# Fitting a minibinder to a short chain dehydrogenase

A lone histidine sits on a helix at this binding site, among mostly hydrophobic neighbours on helices, strands and loops. It belongs to our target, a short chain dehydrogenase from Sphingomonadaceae, and we approached it with a 78-residue minibinder.

The target: MTTKYLIAFTNPVSVEQEQAYNDWYNGTHLPEVTALPGFRSAKRFKASASQLAGDPQFQYVALYELDDVETAVAALGKSAPDLTQTDTTAPEMQLIVVEEVFEHVPA

The starting binder: SENEEILEELKKLAEEAAEEDEEVAEEVREQIEILEEEGNYLQILMRILNILRKNGLTELPSAKKIKKFAAKRARKAF

Predicted starting complex, target first:
């Protein structure tokens, strides 16, 4: 069975709201979403100060591990009106569902 | 309402798909029926976009509008 993930690229609406955005995302949003059917766990990343090329369009990445994509999407669609909302997230975002196609572990 | 706009656009999509592949159009129509019964717009929009993607029909005129509606609904969850 190939594990699938949902990856969300987001930004806070402003530097002034970044703390509130992270507090909401970490303390409220991830717990609410990962409690839904089809979600197993999640972790978030912030863009490093060290970038290889250019400035990244998104400063934050949420990586959700999925048990089942159809179940997760159905649950999101059903539960979205009940999720705690925030006005601290910028409207621009990117979402992608991915699956592992290869893993290399160095010797 | 936005829901009415989405339903109207999905029906146009089914007509556009029928000009290319009637089997795909039937799949889209089945999803519209489920949407009218259950009301899970995010789920159904994502299913329909997957049907189009599997069949190479993502560039139909109504598909562009459906992508925008689906993105808007998904953004409310993230």
């Amino acid at each position: 069975m190939t594990t699938k993930y949902l990856i969300a690229f987001t930004n806070p609406v402003s530097v002034e709201q970044e703390q509130a955005y992270n507090d909401w995302y970490n303390g409220t949003h991830l717990p609410e979403v990962t409690a839904l059917p089809g979600f197993r766990s999640a972790k978030r990343f912030k863009a490093s100060a060290s970038q290889l090329a250019g400035d990244p369009q998104f400063q934050y990445v949420a990586l959700y591990e999925l048990d089942d994509v159809e179940t997760a999407v159905a649950a999101l669609g059903k539960s979205a009106p009940d999720l705690t909302q925030t006005d601290t997230t910028a409207p621009e975002m990117q979402l992608i569902v991915v699956e592992e196609v290869f893993e290399h572990v160095p010797a | 309402s936005e829901n009415e706009e989405i339903l109207e656009e999905l029906k146009k999509l089914a007509e556009e798909a029928a000009e290319e592949d009637e089997e795909v159009a039937e799949e889209v129509r089945e999803q519209i029926e489920i949407l009218e019964e259950e009301g899970n717009y995010l789920q159904i929009l994502m299913r329909i976009l997957n049907i189009l993607r599997k069949n190479g029909l993502t560039e139909l005129p109504s598909a562009k509008k459906i992508k925008k509606f689906a993105a808007k609904r998904a953004r409310k969850a993230f």

Every structure here, and every effect on binding, came from computation rather than experiment. Each design carried substitutions in the binder and was compared with the parent, the best design up to that point.

## 1. Phe78→Tyr

Phe78→Tyr was predicted to impair binding severely. Phe78, the binder's last residue, had nestled among the target's Leu6, Tyr64, Leu76 and Leu95, but the variant could not be placed reliably. Presumably this greasy pocket had little room, or no partner, for a hydroxyl.

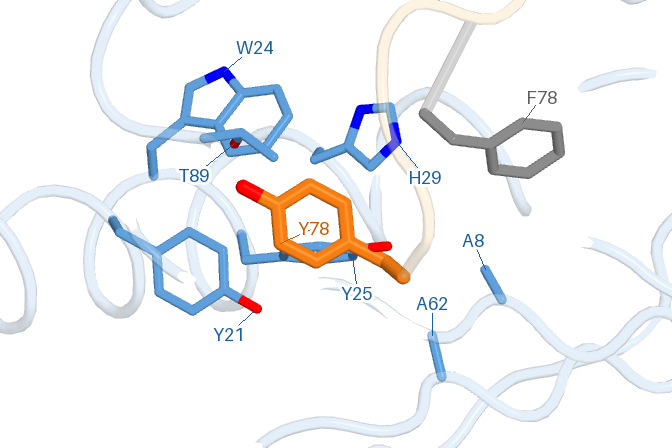
Phe78→Tyr laid onto the parent's pose near target Trp24, Tyr25 and His29, with the old side chain gray, the new one orange and target residues blue. Throughout, dashed lines are the polar contacts of just the one model drawn; the text follows the consensus of the predictions, so the two can differ.

## 2. Asn40→Glu

Asn40→Glu was far inferior by the score. From a binder loop, Asn40 had hydrogen-bonded to the backbone of target Ala74 and rested against Gly77. Glutamate is longer and cannot donate a hydrogen bond, which may explain why its binding mode was uncertain.

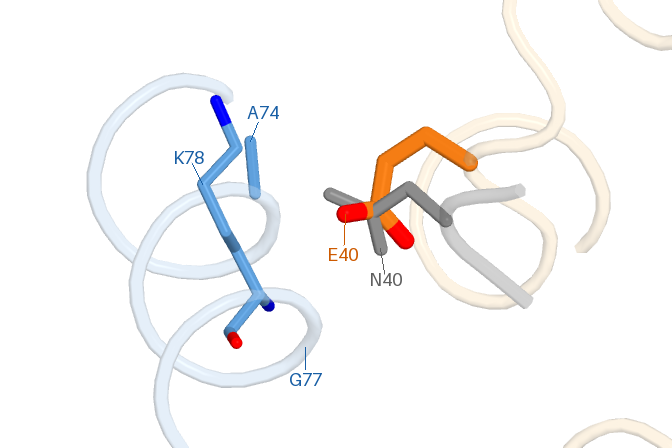
Asn40→Glu beside target Ala74, Gly77 and Lys78.

## 3. Asn40→His + Met46→Glu + Ala77→Lys

Asn40→His + Met46→Glu + Ala77→Lys was predicted to weaken binding greatly, and gave no dependable complex. Besides replacing the asparagine, it put charges at Met46, which had covered target Val73, and Ala77, whose backbone had bonded to target His29. We could not apportion the blame.

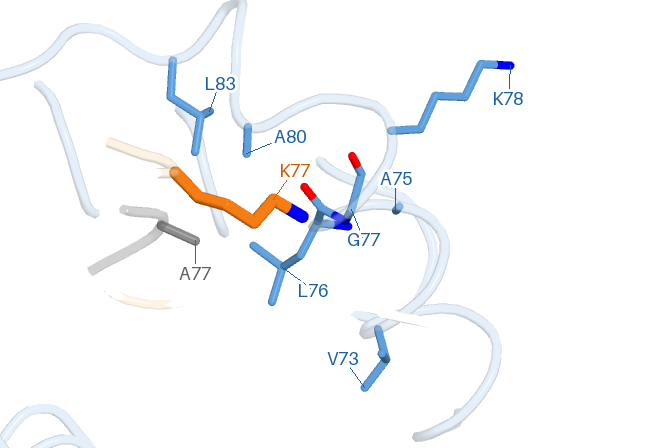
Ala77→Lys overlaid on the parent's pose near target Leu76, Ala80 and Leu83.

## 4. Asn40→Trp

With Asn40→Trp, binding was predicted to be much weaker, and the placement was doubtful. All three replacements tried here were larger than asparagine, suggesting that the target backbone at Ala74 and Gly77 suits a compact polar partner.

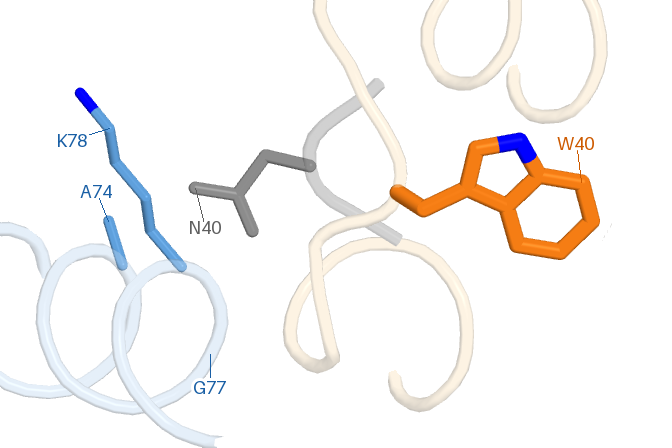
Asn40→Trp beside target Ala74, Gly77 and Lys78.

## 5. Leu42→Tyr

Leu42→Tyr was predicted to impair binding sharply. Leu42, on the binder's third helix, had lain across target Val73, Leu76 and Gly77. No trustworthy arrangement emerged for tyrosine, whose polar tip may be ill suited to that nonpolar patch.

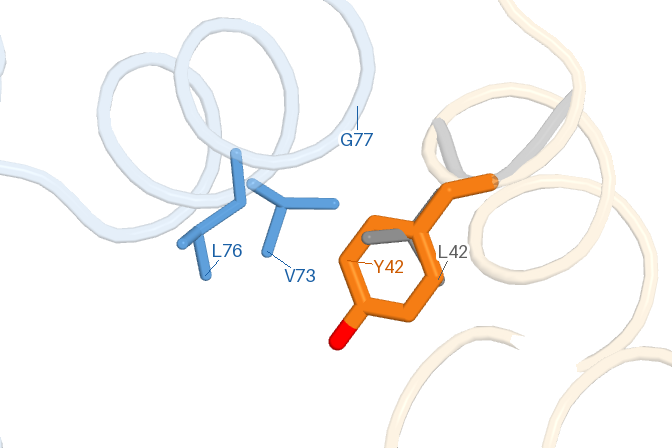
Leu42→Tyr superposed on the parent's pose at target Val73, Leu76 and Gly77.

## 6. Gln31→Met + Leu35→Ile + Leu42→Ala

Gln31→Met + Leu35→Ile + Leu42→Ala proved far inferior by the score, with its position unresolved. Gln31 and Leu35, on the second helix, had made no lasting target contact. Losing the leucine's reach at position 42 was the natural suspect, though it was not tested alone.

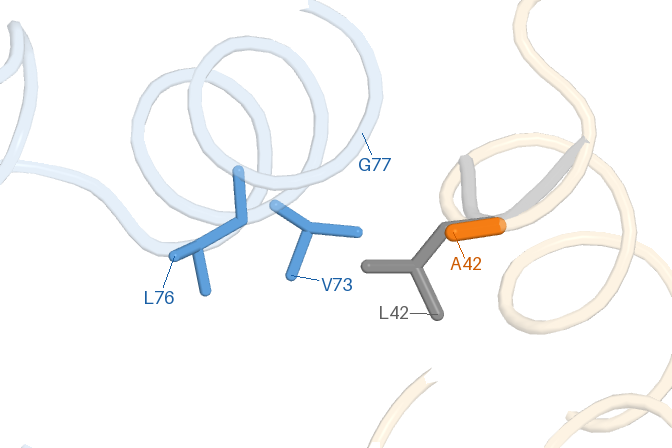
Leu42→Ala laid onto the parent's pose at target Val73, Leu76 and Gly77.

## 7. Arg47→Lys

Arg47→Lys was predicted to weaken binding heavily. Arg47, on the third helix, had formed a salt bridge with target Glu70. Lysine kept the charge, yet the binder could not be located with confidence, so arginine's length and forked guanidinium group probably mattered too.

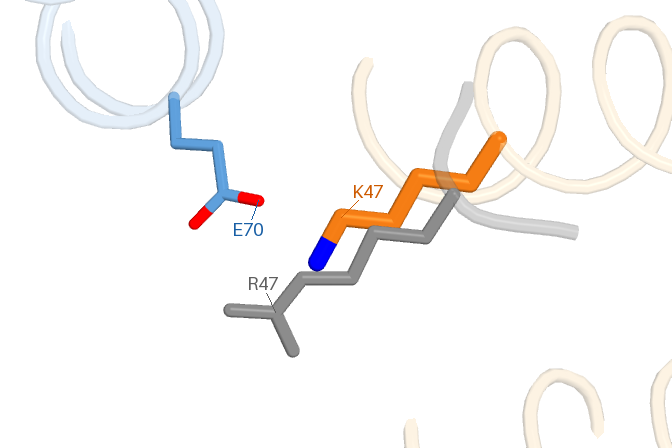
Arg47→Lys opposite target Glu70.

## 8. Gln43→Leu + Arg75→Lys + Phe78→Tyr

Gln43→Leu + Arg75→Lys + Phe78→Tyr was far inferior by the score and yielded no credible complex. Gln43 had leaned on target Ala74, and Arg75 on target Met93. Since the tyrosine alone had been so costly, we learned little about its companions.

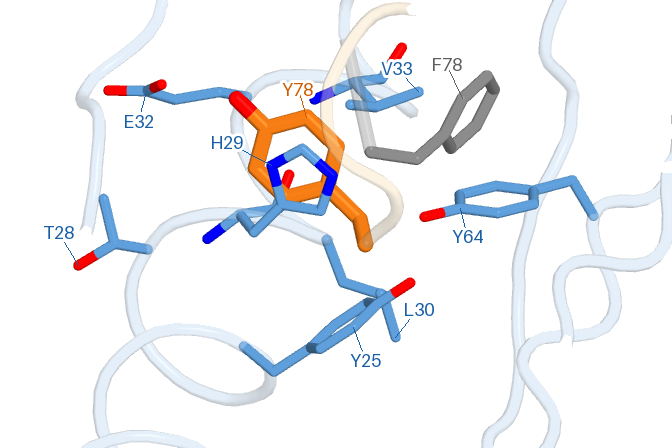
Phe78→Tyr overlaid on the parent's pose near target Tyr25, His29 and Tyr64.

## 9. Met46→Phe

Met46→Phe was predicted to improve binding. Like the methionine, the new ring on the third helix covered target Val73, while the binder's Phe78 picked up target Ala8. A broad, rigid side chain may have seated the binder more snugly. This design became the parent.

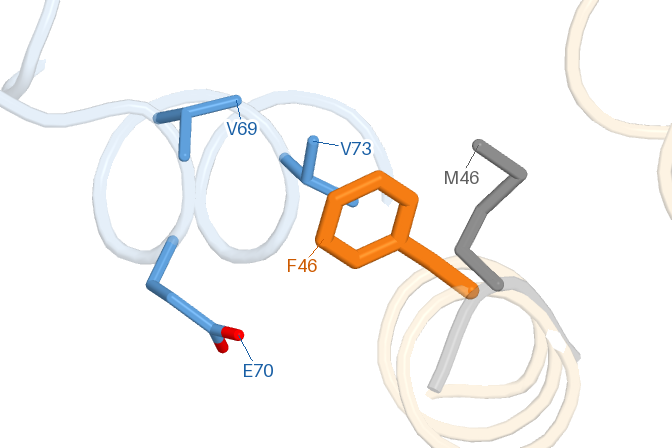
Met46→Phe beside target Val69, Glu70 and Val73.

## 10. Phe78→Met

Phe78→Met was predicted to impair binding severely. The ring had engaged target Leu6, Ala8, Tyr64, Leu76 and Leu95, whereas the methionine variant had no well-defined placement. Being hydrophobic was apparently not enough, and a flexible chain may fill this pocket poorly.

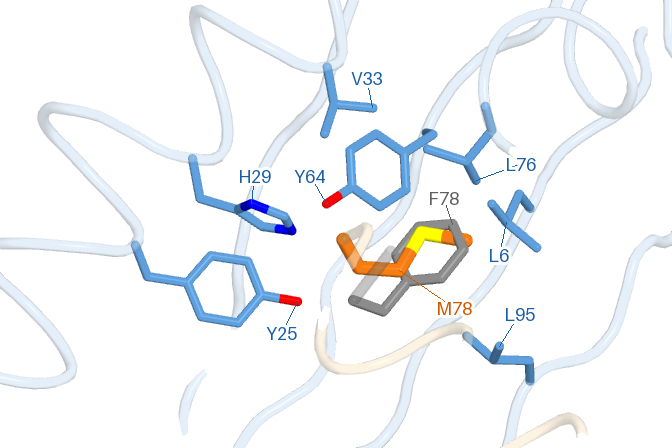
Phe78→Met among target Leu6, Tyr64, Leu76 and Leu95.

## 11. Gln43→Leu

Gln43→Leu was superior by the score. Leucine kept the contact with target Ala74, plausibly giving that methyl group a better partner than a polar amide. Elsewhere, binder Leu42 firmed up against target Val73, and the backbone of binder Lys76 gained a hydrogen bond to target Gln85. The substitution had been masked in design 8, and now we carried it forward.

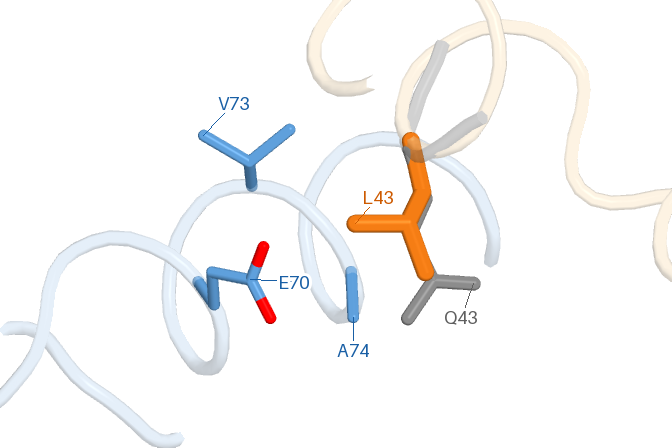
Gln43→Leu beside target Glu70, Val73 and Ala74.

## 12. Phe46→Leu

Phe46→Leu was predicted to weaken binding greatly. In the parent, the ring spanned target Val69 and Val73. Leucine may have fitted that surface less well, but its complex was too uncertain to inspect, and the contacts did not explain so large a loss.

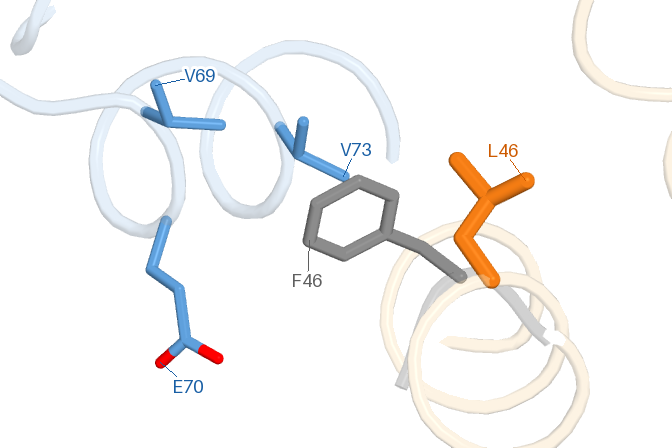
Phe46→Leu beside target Val69, Glu70 and Val73.

## 13. Leu42→Met + Lys76→Met + Phe78→Ile

Leu42→Met + Lys76→Met + Phe78→Ile left predicted binding essentially unchanged. Met42 held target Leu76 and Gly77 but lost Val73, and Met76 only grazed target Gln85. Ile78 stayed in the pocket, giving up target Ala8, keeping a backbone hydrogen bond to Tyr25 and adding one to His29. Gains and losses may have cancelled, and in this company an aromatic ring was dispensable. We kept the parent.

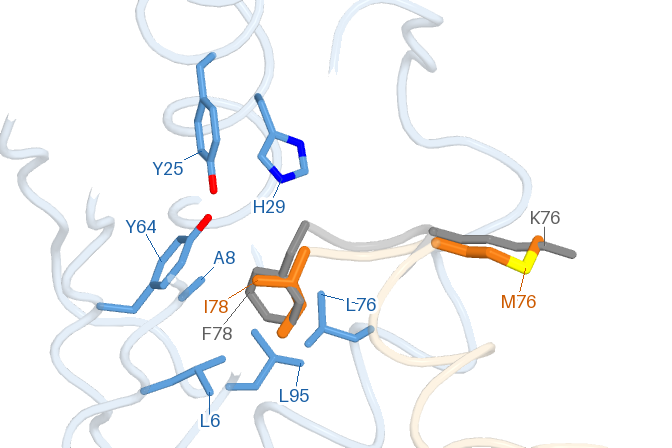
Phe78→Ile + Lys76→Met, with target Leu6, Tyr25, His29, Tyr64 and Leu95.

## 14. Leu42→Phe + Arg73→Ile + Ala77→Leu

Leu42→Phe + Arg73→Ile + Ala77→Leu was predicted to strengthen binding. Phe42 still covered target Val73, Leu76 and Gly77, hinting that tyrosine's trouble had been its hydroxyl. On the fourth helix, neither residue at position 73 held a persistent target contact. Leu77 kept the backbone bond to target His29 and the contact with Leu76, and also reached Ala80.

Binder Arg75 gained target Pro91, and Phe78 gained target Met93. Wider hydrophobic coverage was a plausible cause, although no single substitution could be credited. All three passed into the new parent.

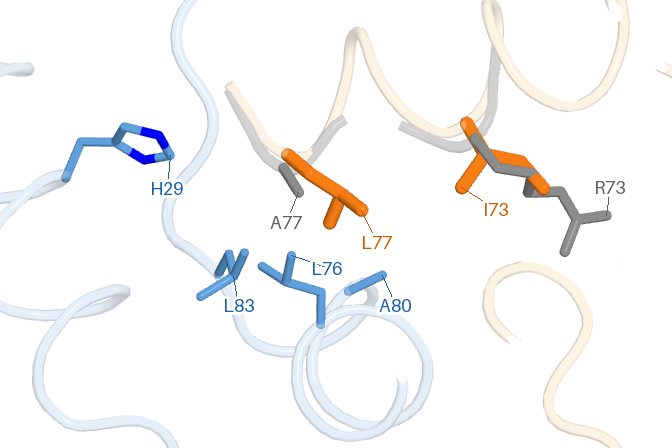
Ala77→Leu + Arg73→Ile, with target His29, Leu76, Ala80 and Leu83.

## 15. Lys12→Glu + Phe46→Ala + Leu77→Ile

Lys12→Glu + Phe46→Ala + Leu77→Ile was inferior by the score. Position 12, on the first helix, had no regular target contact before or after, and Ile77 reproduced the leucine's contacts. Ala46, however, lost target Val69 and scarcely reached Val73, while Phe78 lost target Ala8 and its bond to Tyr25.

The missing ring was the likeliest cause. Still, the loss was milder than leucine's in an earlier parent, so size alone could not explain position 46.

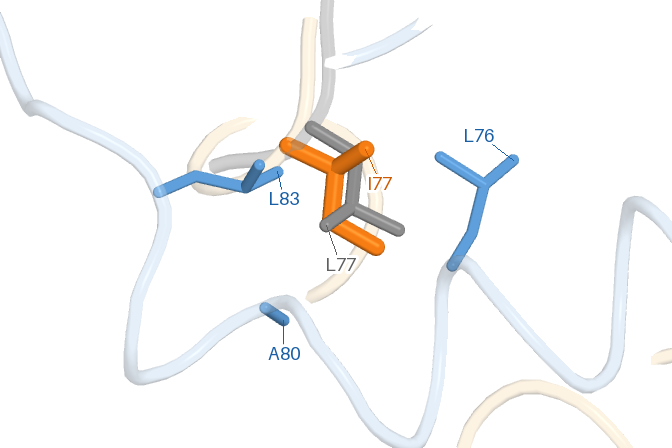
Leu77→Ile beside target Leu76, Ala80 and Leu83.

## 16. Ala74→Tyr

Ala74→Tyr was predicted to impair binding. The binder's Ala74, on the fourth helix, had just brushed target Met93 and Leu95. Tyrosine only skimmed Leu95, and the bond from binder Lys76 to target Gln85 disappeared. The extra bulk may have nudged the helix without earning useful contact.

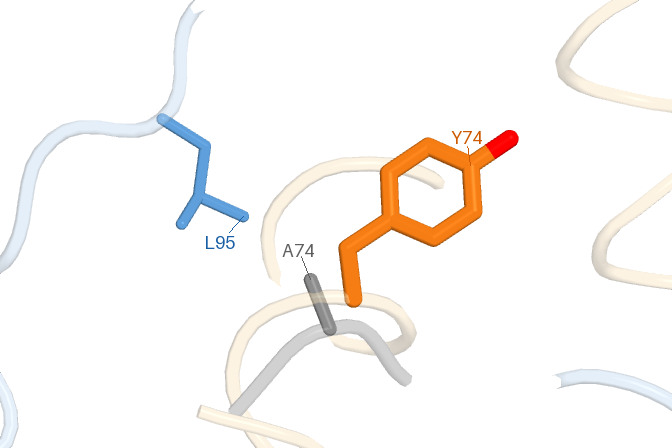
Binder Ala74→Tyr near target Leu95.

## 17. Phe46→Pro

Phe46→Pro was far inferior by the score and left the complex ill defined. It removed the ring from target Val69 and Val73. Proline also lacks the backbone NH that a helix needs, so it probably distorted the third helix.

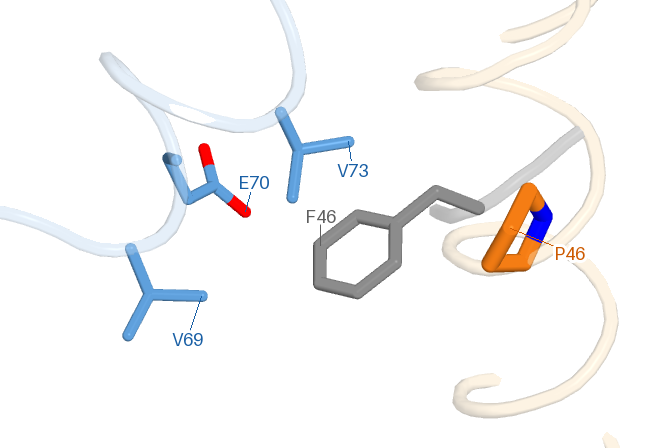
Phe46→Pro beside target Val69, Glu70 and Val73.

## What the target wants

Design 14 was the best overall. It had a confidently modelled interface and was far superior to the start by the score, carrying Leu42→Phe + Gln43→Leu + Met46→Phe + Arg73→Ile + Ala77→Leu.

Its sequence: SENEEILEELKKLAEEAAEEDEEVAEEVREQIEILEEEGNYFLILFRILNILRKNGLTELPSAKKIKKFAAKIARKLF

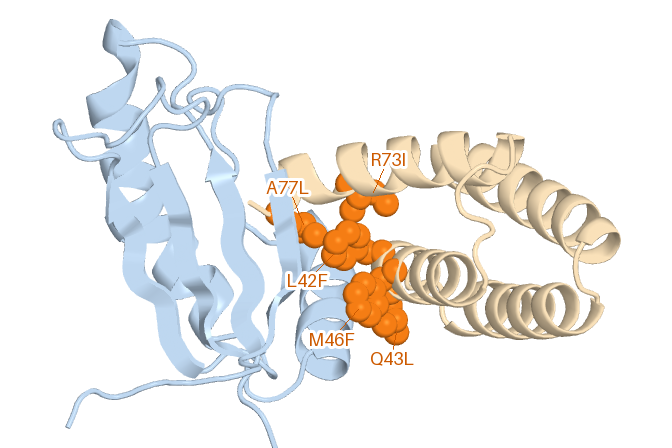
The whole final complex, with the target pale blue, the binder pale orange and side chains that differ from the start as orange spheres.

The predictions favor a hydrophobic face on the binder's third helix, with Phe42, Leu43 and Phe46 covering the target helix from Val69 to Gly77. Of these, Leu43 and Phe46 each helped as single substitutions. They also favor polar anchors on either side: a compact Asn40 for the backbone of target Ala74, and Arg47 for target Glu70.

At the binder's tail, they favor Phe78 in the pocket around target Leu6, Tyr64, Leu76 and Leu95, with isoleucine tolerated in one combination. Leu77 reaching target Ala80, and backbone bonds to target Tyr25, His29 and Gln85, accompanied the best result.

They argue against tyrosine at binder positions 42, 74 and 78, methionine at 78, larger residues at 40, lysine at 47, and giving up the ring at 46.